Designing a nanobody against the C-terminal domain of peptidase M15A

The surface that this nanobody covers on its target, the C-terminal domain of peptidase M15A, is assembled from loops, strands and a short piece of helix. Part of it is polar, with serines, histidines and charged side chains, and part is greasy, with leucine, isoleucine, alanine and proline. Every structure and every effect on binding described here comes from computational prediction, and none has been measured.

Target sequence: MTPHFSLAELTTTDHREFDNTPPPEVLPNLMRMALLMEQVRSLLGQPIFVTSGYRSKQVNDAVGSKDTSQHRLGCAVDFKCARLTPDQIVKRIKASDFAFDQLIREFDSWTHISVPSSQGVAPRRQTLIIDRAGARPFV

Starting nanobody sequence: EVQLQASGGGLVQAGGSLRLSCAASRSISTFLITGWYRQAPGKQRELVASIFNTGVLEYPDSVKGRFAISRDNAENTVYLQMNSLKPEDTAVYYCNTLFRDNNDFWGQGTQVTVSS

This is the structural model for those sequences.
Amino acid sequence: MTPHFSLAELTTTDHREFDNTPPPEVLPNLMRMALLMEQVRSLLGQPIFVTSGYRSKQVNDAVGSKDTSQHRLGCAVDFKCARLTPDQIVKRIKASDFAFDQLIREFDSWTHISVPSSQGVAPRRQTLIIDRAGARPFV
Amino acid sequence: EVQLQASGGGLVQAGGSLRLSCAASRSISTFLITGWYRQAPGKQRELVASIFNTGVLEYPDSVKGRFAISRDNAENTVYLQMNSLKPEDTAVYYCNTLFRDNNDFWGQGTQVTVSS
């Protein structure tokens, strides 16, 4: 896809019993994600560990998500960095002008970043915390 | 799956009020965020109100003090009360919710037209 983000990486899954091959219509979205993730990697100055990207229906069902998840469309990536917390990651990306749709510190354990599922929709740049206490803005 | 039905739009005189409803096919107590957005012709869709499951509310300055978002768990509905309406509030209004697992659902729009 891009120098630091391969198709295999953006389709990684813990549910290897299921086929997670993206259909052709998802590939443009994965390219959009790969380009955004290159900007993120450059900003953070270290390798990015992708824990989830595109999810086929079977993979998405296995993680307990719904068909309308941004991951189902190849429009979202969950990731970590070895030397940065999700809080630090969100703070740095929020301070950028990057064109993300949602940026979420999830359970103080990983970071979720997404692009809009439609090309004609302006990215929201919505920054959130989601954990056991619920959802709230990231301030 | 979550289905959202927005209703309550219509034609109203400037200075008037409308209440929009977003009825959900699921218990709204499980929604992490519910938001109202609007899109006027030739403009980008913009947020006009959010309610978070933590109780936090957000409004842009353009509607603050005039619009109020609320939820009624018994009716399984999120409301947008719009007061002191202006012609520039004319738009299609959409409700949106973030459900667990980063599921982002959008309802059909309802037209609001404010005449001068």

Residues are numbered sequentially along each chain, without an antibody numbering scheme. In the starting model, the binder's CDR1 and CDR2 loops lie against target Leu128, Ile130 and the stretch from Gly134 to Pro137. CDR3 meets the target loop from Ser65 to Ser69, along with Glu106 and Arg124. In the binder's framework, Tyr37 touches target Arg124 and Gln44 touches target Ala122. Each variant is made from, and compared with, the best design so far, called the current lead.

Problem: What is the expected affinity change when binder Asp104, in CDR3, is mutated to Tyr?

Solution: A large decrease is expected, and the mutation is dropped. Asp104 forms a salt bridge with target Arg124, while also sitting near the like charge of target Asp101. With Tyr, the model finds no reliable placement for the binder, so there are no new contacts to read. A bulky aromatic ring may be a poor fit for this polar spot.

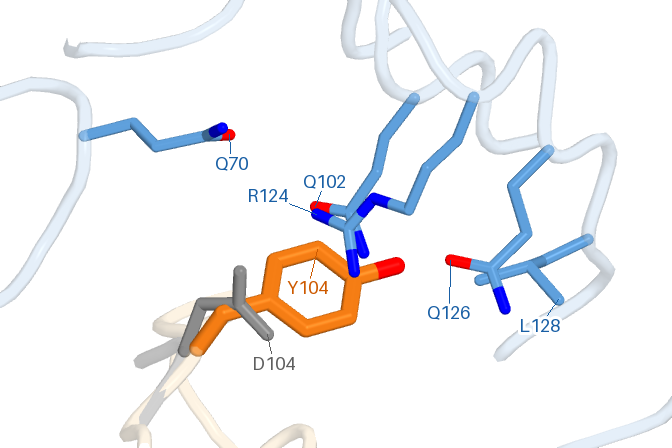
Binder Asp104 (old side chain, gray) to Tyr (new side chain, orange), overlaid on the earlier design's pose, with target residues including Gln70, Gln102 and Arg124 in blue. These views use one predicted model apiece and draw its polar contacts as dashes; the text goes by what most predictions agree on, which may be fewer bonds.

Problem: True or false: mutating binder Asp104 to Ser is predicted to weaken binding.

Solution: True, predicted binding becomes much weaker, so Asp stays. Again the complex cannot be modelled with confidence. Ser is small and polar, so bulk cannot explain both results. It is plausibly too short to take over the interaction with target Arg124.

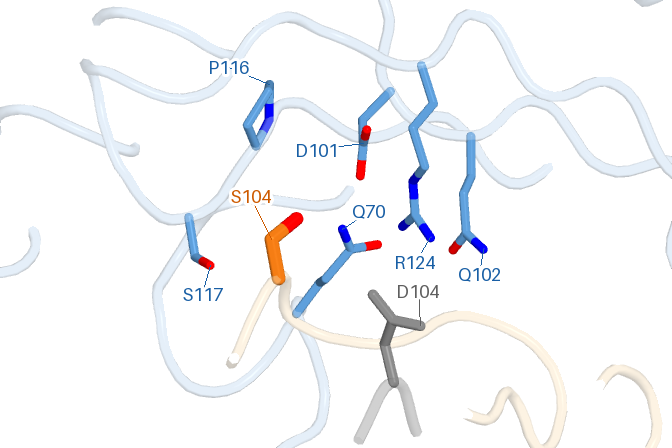
Binder Asp104 to Ser, overlaid on the earlier design's pose, near target Gln70, Asp101, Gln102 and Arg124.

Problem: Is the CDR3 pair Leu98 to Ala and Phe99 to Glu likely to be harmful to binding?

Solution: Yes, it is predicted to be very harmful, and neither mutation is kept. Binder Leu98 only grazes target Gln102, Leu128 and Ile130, while binder Phe99 rests against target Lys66. A Glu beside that Lys looks attractive on paper, but the variant has no dependable pose. Removing two hydrophobic side chains may unsettle CDR3, though their effects cannot be separated.

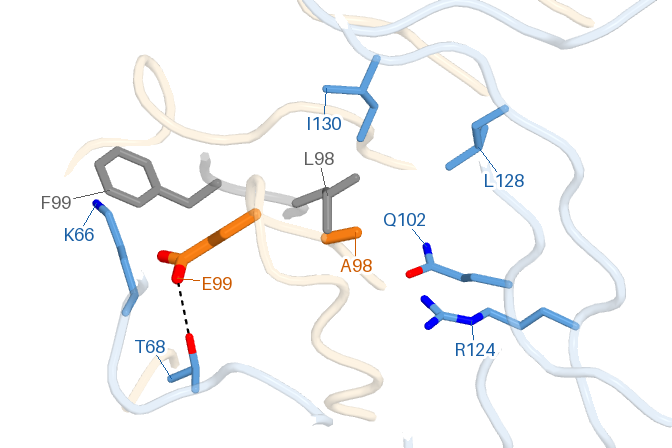
Binder Leu98 to Ala and Phe99 to Glu, with target Lys66, Gln102, Leu128 and Ile130.

Problem: Does the variant with Phe52 to Arg, in CDR2, bind the target less well than the current lead?

Solution: Yes, far less well in the prediction, and the lead is unchanged. The binder's Phe52 ring lies against target Leu128, Ala135, Arg136 and Pro137, a largely nonpolar patch. The Arg variant cannot be placed reliably. It probably suffers from trading that ring for a flexible, positive side chain close to target Arg136.

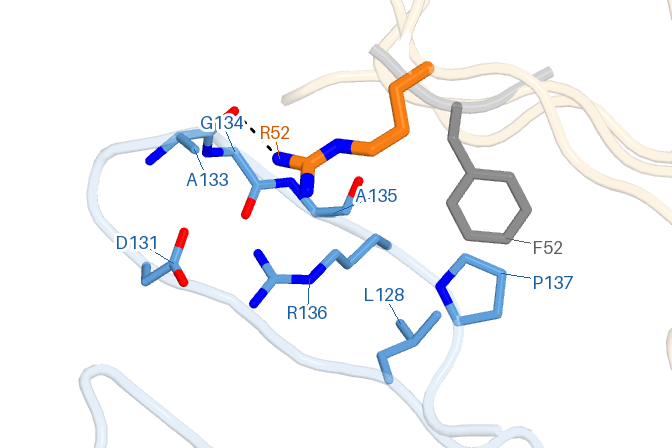
Binder Phe52 to Arg, with target Leu128, Ala135, Arg136 and Pro137.

Problem: Gain, loss or no change from mutating the binder's Asp101, in CDR3, to Thr?

Solution: A loss in predicted binding, so Asp is retained. Binder Asp101 sits against target Ser65 and hydrogen bonds to it through its own backbone. Thr only brushes target Ser65 and Glu106, and the hydrogen bond is gone. Thr branches close to the main chain and may shift the loop, which would explain how a side-chain change costs a backbone contact.

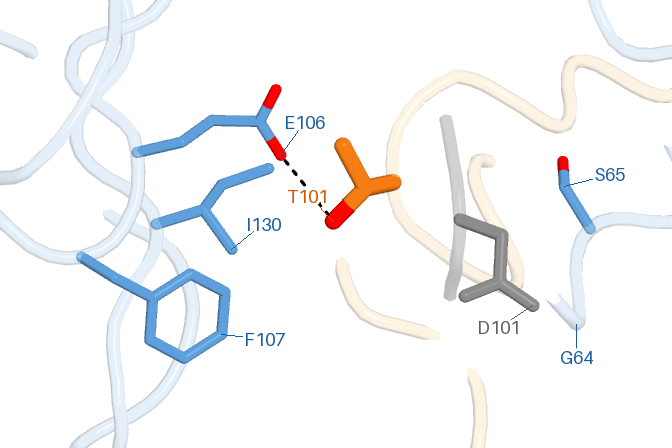
Binder Asp101 to Thr, with target Gly64, Ser65, Glu106 and Phe107.

Problem: Can the CDR2 pair Asn53 to Gln and Thr54 to Lys be regarded as beneficial for engagement of the target?

Solution: No, it is computed to be strongly detrimental and is set aside. Binder Asn53 and Thr54 both hydrogen bond to the backbone of target Ala135, and Thr54 also fits against target Gly134 and Ala135. The variant yields no trustworthy complex. Such a close approach to a backbone probably suits short side chains, but either mutation could be responsible.

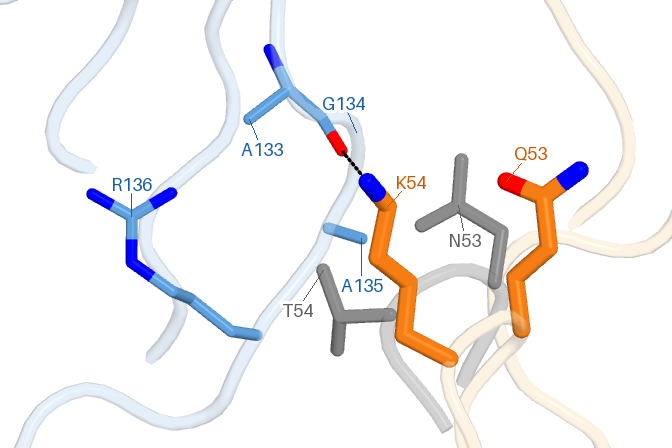
Binder Asn53 to Gln and Thr54 to Lys, beside target Ala133 through Arg136.

Problem: What is the expected affinity change for the variant with binder Leu98 to Gly?

Solution: A decrease is expected, and Leu remains. Its light contacts with target Gln102, Leu128 and Ile130 hardly explain this, and the Gly variant's pose is too uncertain to interpret. Gly removes the side chain and frees the backbone, so one inference is that Leu98 helps hold CDR3 in shape.

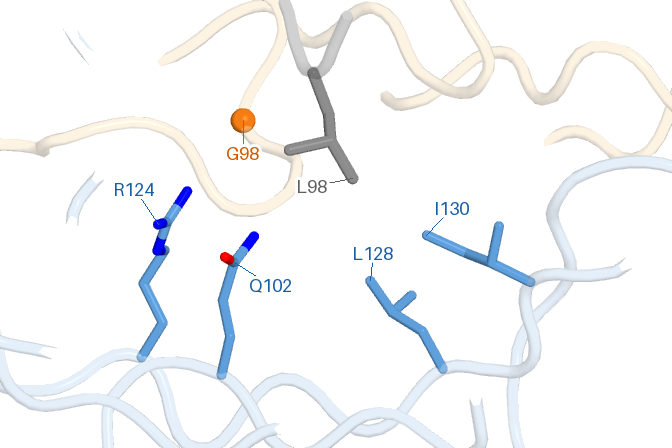
Binder Leu98 to Gly, overlaid on the earlier design's pose, with target Gln102, Arg124, Leu128 and Ile130.

Problem: True or false: Leu98 to Ile together with Asn103 to Gln, both in CDR3, makes the nanobody a weaker binder.

Solution: True, it is modelled as much weaker, and both mutations are discarded. Binder Asn103 hydrogen bonds to target Ser65 and to the backbones of Lys66 and Ser69, nestling against the latter two. No reliable pose emerges for the variant. The extra carbon of Gln could put the amide out of register with these partners, although Ile may also contribute. Even conservative swaps can be costly.

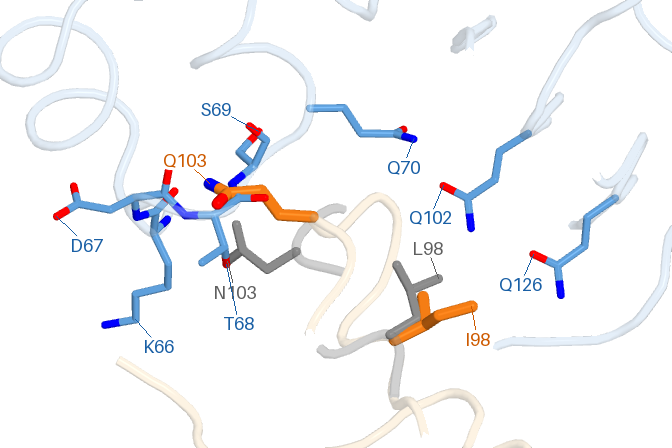
Binder Leu98 to Ile and Asn103 to Gln, overlaid on the earlier design's pose, with target Lys66 through Gln70 and Gln102.

Problem: Is binder Asp104 to Asn likely to be harmful to binding?

Solution: No, it is predicted to be about neutral, so the lead keeps Asp. Asn gives up the salt bridge but hydrogen bonds to target Gln102 and Arg124, and it no longer puts a negative charge near target Asp101. Target Arg124 also gains a hydrogen bond from binder Asn96 and contact with binder Trp106. These changes appear to balance, suggesting that charge is not essential here.

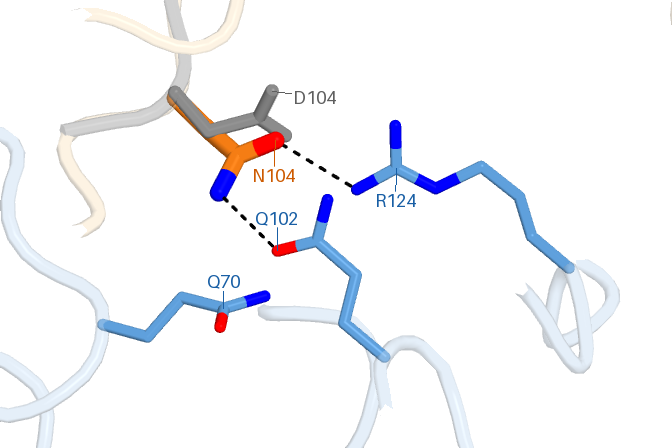
Binder Asp104 to Asn, with target Gln70, Gln102 and Arg124.

Problem: Does the variant with binder Asp104 to Gln bind less well than the current lead?

Solution: No, it is predicted to bind about as well, which leaves the lead as it is. In place of the salt bridge, Gln hydrogen bonds to target Gln102 and Arg124, and its backbone bonds to that of target Thr68. Binder Tyr37 and Asn96 gain hydrogen bonds to target Arg124, and binder Asn103 gains one to target Thr68. Either amide seems able to stand in for Asp, but added hydrogen bonds do not guarantee a better design.

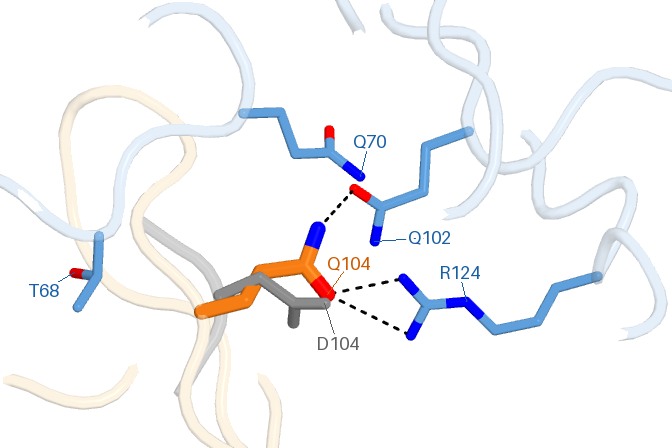
Binder Asp104 to Gln, with target Thr68, Gln70, Gln102 and Arg124.

Problem: Gain, loss or no change from combining Asn53 to Leu in CDR2 with Asp101 to Gln in CDR3?

Solution: A large computed loss, and neither is carried forward. In the lead, these binder residues hydrogen bond to the target's Ala135 backbone and Ser65, respectively. The variant has no well-defined binding mode. Leu has no side-chain group for hydrogen bonding, and Gln may disturb the fit at target Ser65, so separate anchors could be suffering at once.

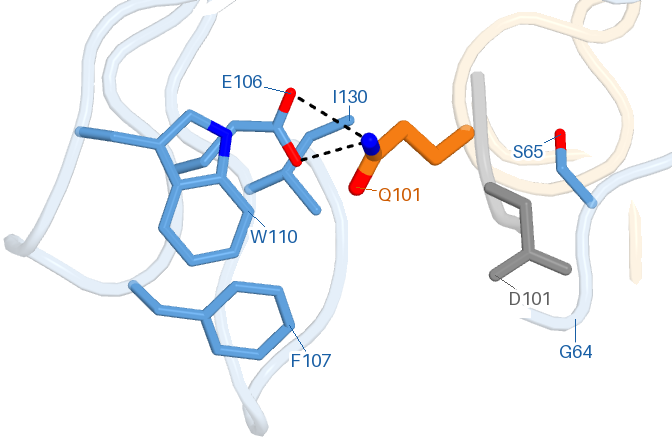
Binder Asp101 to Gln, with target Ser65, Glu106, Phe107 and Trp110.

Problem: Can binder Thr54 to Tyr be regarded as beneficial for engagement of the target?

Solution: No, it is predicted to be highly detrimental, so Thr stays. Thr54 fits against target Gly134 and Ala135 and bonds to the latter's backbone, whereas the Tyr variant cannot be positioned with confidence. Both side chains carry a hydroxyl, but Tyr holds it beyond a large ring, probably too far out to do the same job.

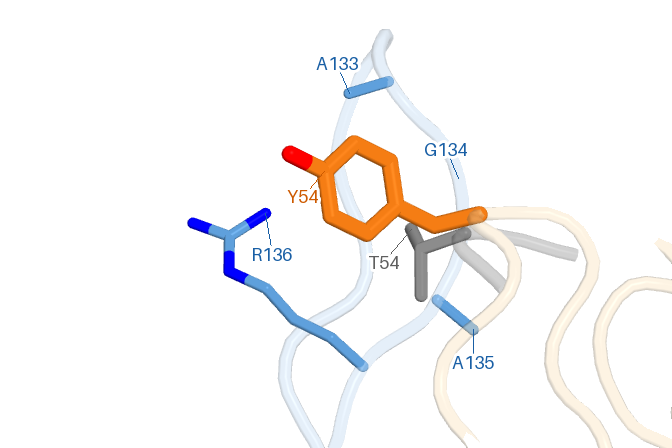
Binder Thr54 to Tyr, with target Ala133, Gly134, Ala135 and Arg136.

Problem: What is the expected affinity change for the variant with Asn102 to His, in CDR3?

Solution: An increase is expected, and this variant becomes the current lead. Binder Asn102 hydrogen bonds to target Glu106. His keeps that bond, adds one to target His112 and presses against both residues. The imidazole ring can donate and accept hydrogen bonds while offering a broader surface, so it seems to fill this polar site more fully.

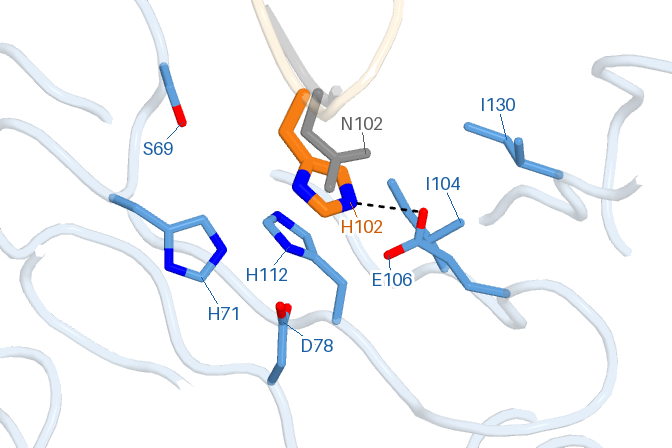
Binder Asn102 to His, with target His71, Asp78, Glu106 and His112.

Problem: True or false: adding Thr30 to Ile, in CDR1, makes the nanobody a weaker binder.

Solution: False, it is predicted to become stronger, and Ile30 joins His102 in the current lead. Neither Thr nor Ile at this position makes steady contact with the target. Elsewhere, binder His102 now touches and hydrogen bonds to target His71, and binder Asp104 settles against target Gln70. An indirect effect on the loops is possible, but the contacts do not reveal how it arises.

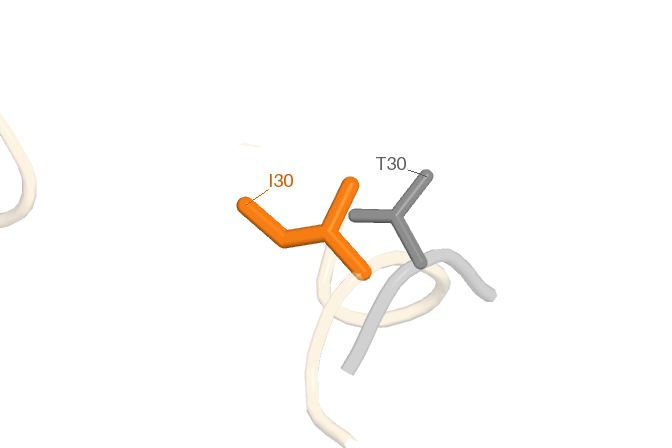
Binder Thr30 to Ile, with no target residue close enough to be drawn.

Problem: Is the CDR3 pair Phe99 to Leu and Asp104 to Glu likely to be harmful to binding?

Solution: No, it is predicted to be beneficial, and both enter the current lead. By this stage binder Phe99 only skims target Lys66 and Thr68, and Leu makes no steady contact. Binder Glu104 keeps the salt bridge with target Arg124 and is no longer close to target Asp101, though it gives up Asp's contacts with target Thr68 and Gln70.

Hydrogen bonds shift elsewhere too. Binder Tyr37 gains one to target Arg124, and binder Arg100 and Asn103 bond to the backbones of target Asp131 and Lys66, respectively. Those from binder Asn96 to target Arg124 and from binder Asp101 to target Ser69 are lost. Binder Arg26 also ceases to sit near the positive target Lys66. Reduced repulsion may help, but neither mutation can be credited alone.

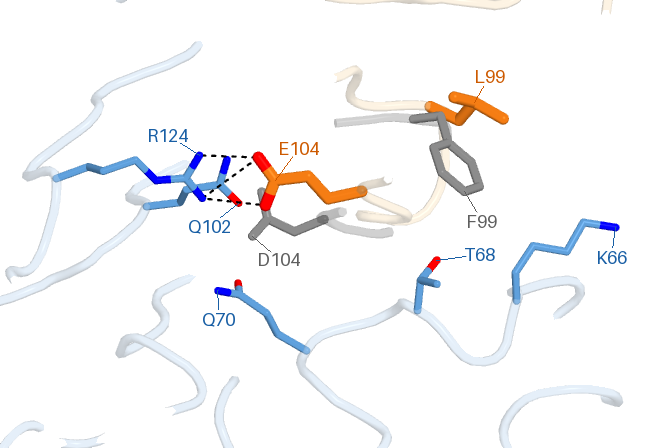
Binder Phe99 to Leu and Asp104 to Glu, with target Lys66, Thr68, Gln70 and Arg124.

Problem: Does the variant with binder Leu98 to Phe bind less well than the current lead?

Solution: Yes, it is modelled to bind less well, so Leu is kept. Phe makes firmer contact with target Gln102 and Ile130, which Leu only grazes, and loses the faint touch on target Leu128. These contacts do not explain the decline. Since Gly also fares worse, the position may need a medium-sized side chain to seat CDR3.

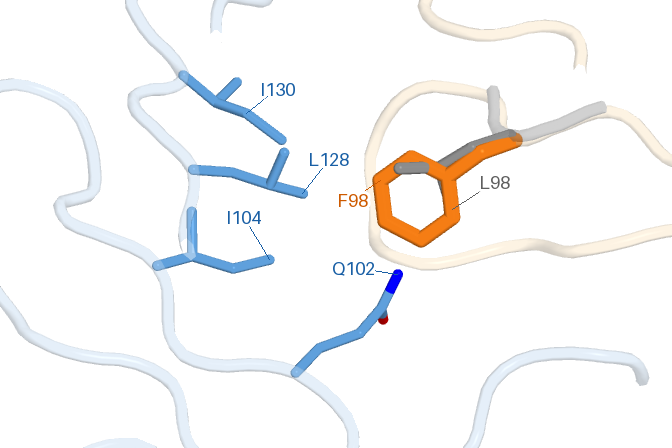
Binder Leu98 to Phe, with target Gln102, Ile104, Leu128 and Ile130.

The best design overall carries Thr30 to Ile, Phe99 to Leu, Asn102 to His and Asp104 to Glu. Its predicted binding is far better than that of the starting nanobody, and its interface is modelled with confidence.

Final nanobody sequence: EVQLQASGGGLVQAGGSLRLSCAASRSISIFLITGWYRQAPGKQRELVASIFNTGVLEYPDSVKGRFAISRDNAENTVYLQMNSLKPEDTAVYYCNTLLRDHNEFWGQGTQVTVSS

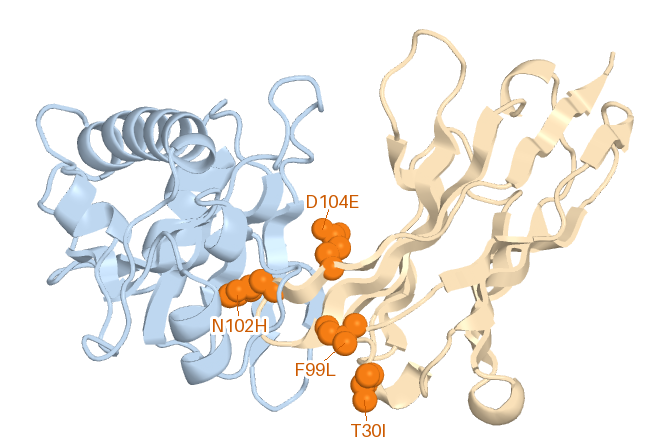
The whole final complex, with the target pale blue, the binder pale orange and the side chains that differ from the start as orange spheres.

On the greasy part of this target, the predictions favor hydrophobic cover edged by short polar side chains. Binder Phe52 covers target Leu128 and Ala135 through Pro137, with the unmutated Leu32 and Ile33 also in contact nearby. Binder Asn53 and Thr54 hold the backbone of target Ala135. Arg at 52, Tyr at 54 and the lengthening of 53 and 54 together are all strongly disfavored.

On the polar part, the predictions favor binder Asp101 and Asn103 against the target's Ser65 to Ser69 loop, although the evidence for Asn103 rests on its contacts and a paired mutation. They prefer His at binder position 102, facing target Glu106 and His112. Binder position 104 calls for an acid or amide that can engage target Arg124, with Ser and Tyr best avoided. Away from the main contacts, they favor Ile at binder position 30, Leu at 99 when paired with Glu104, and Leu over either Gly or Phe at 98.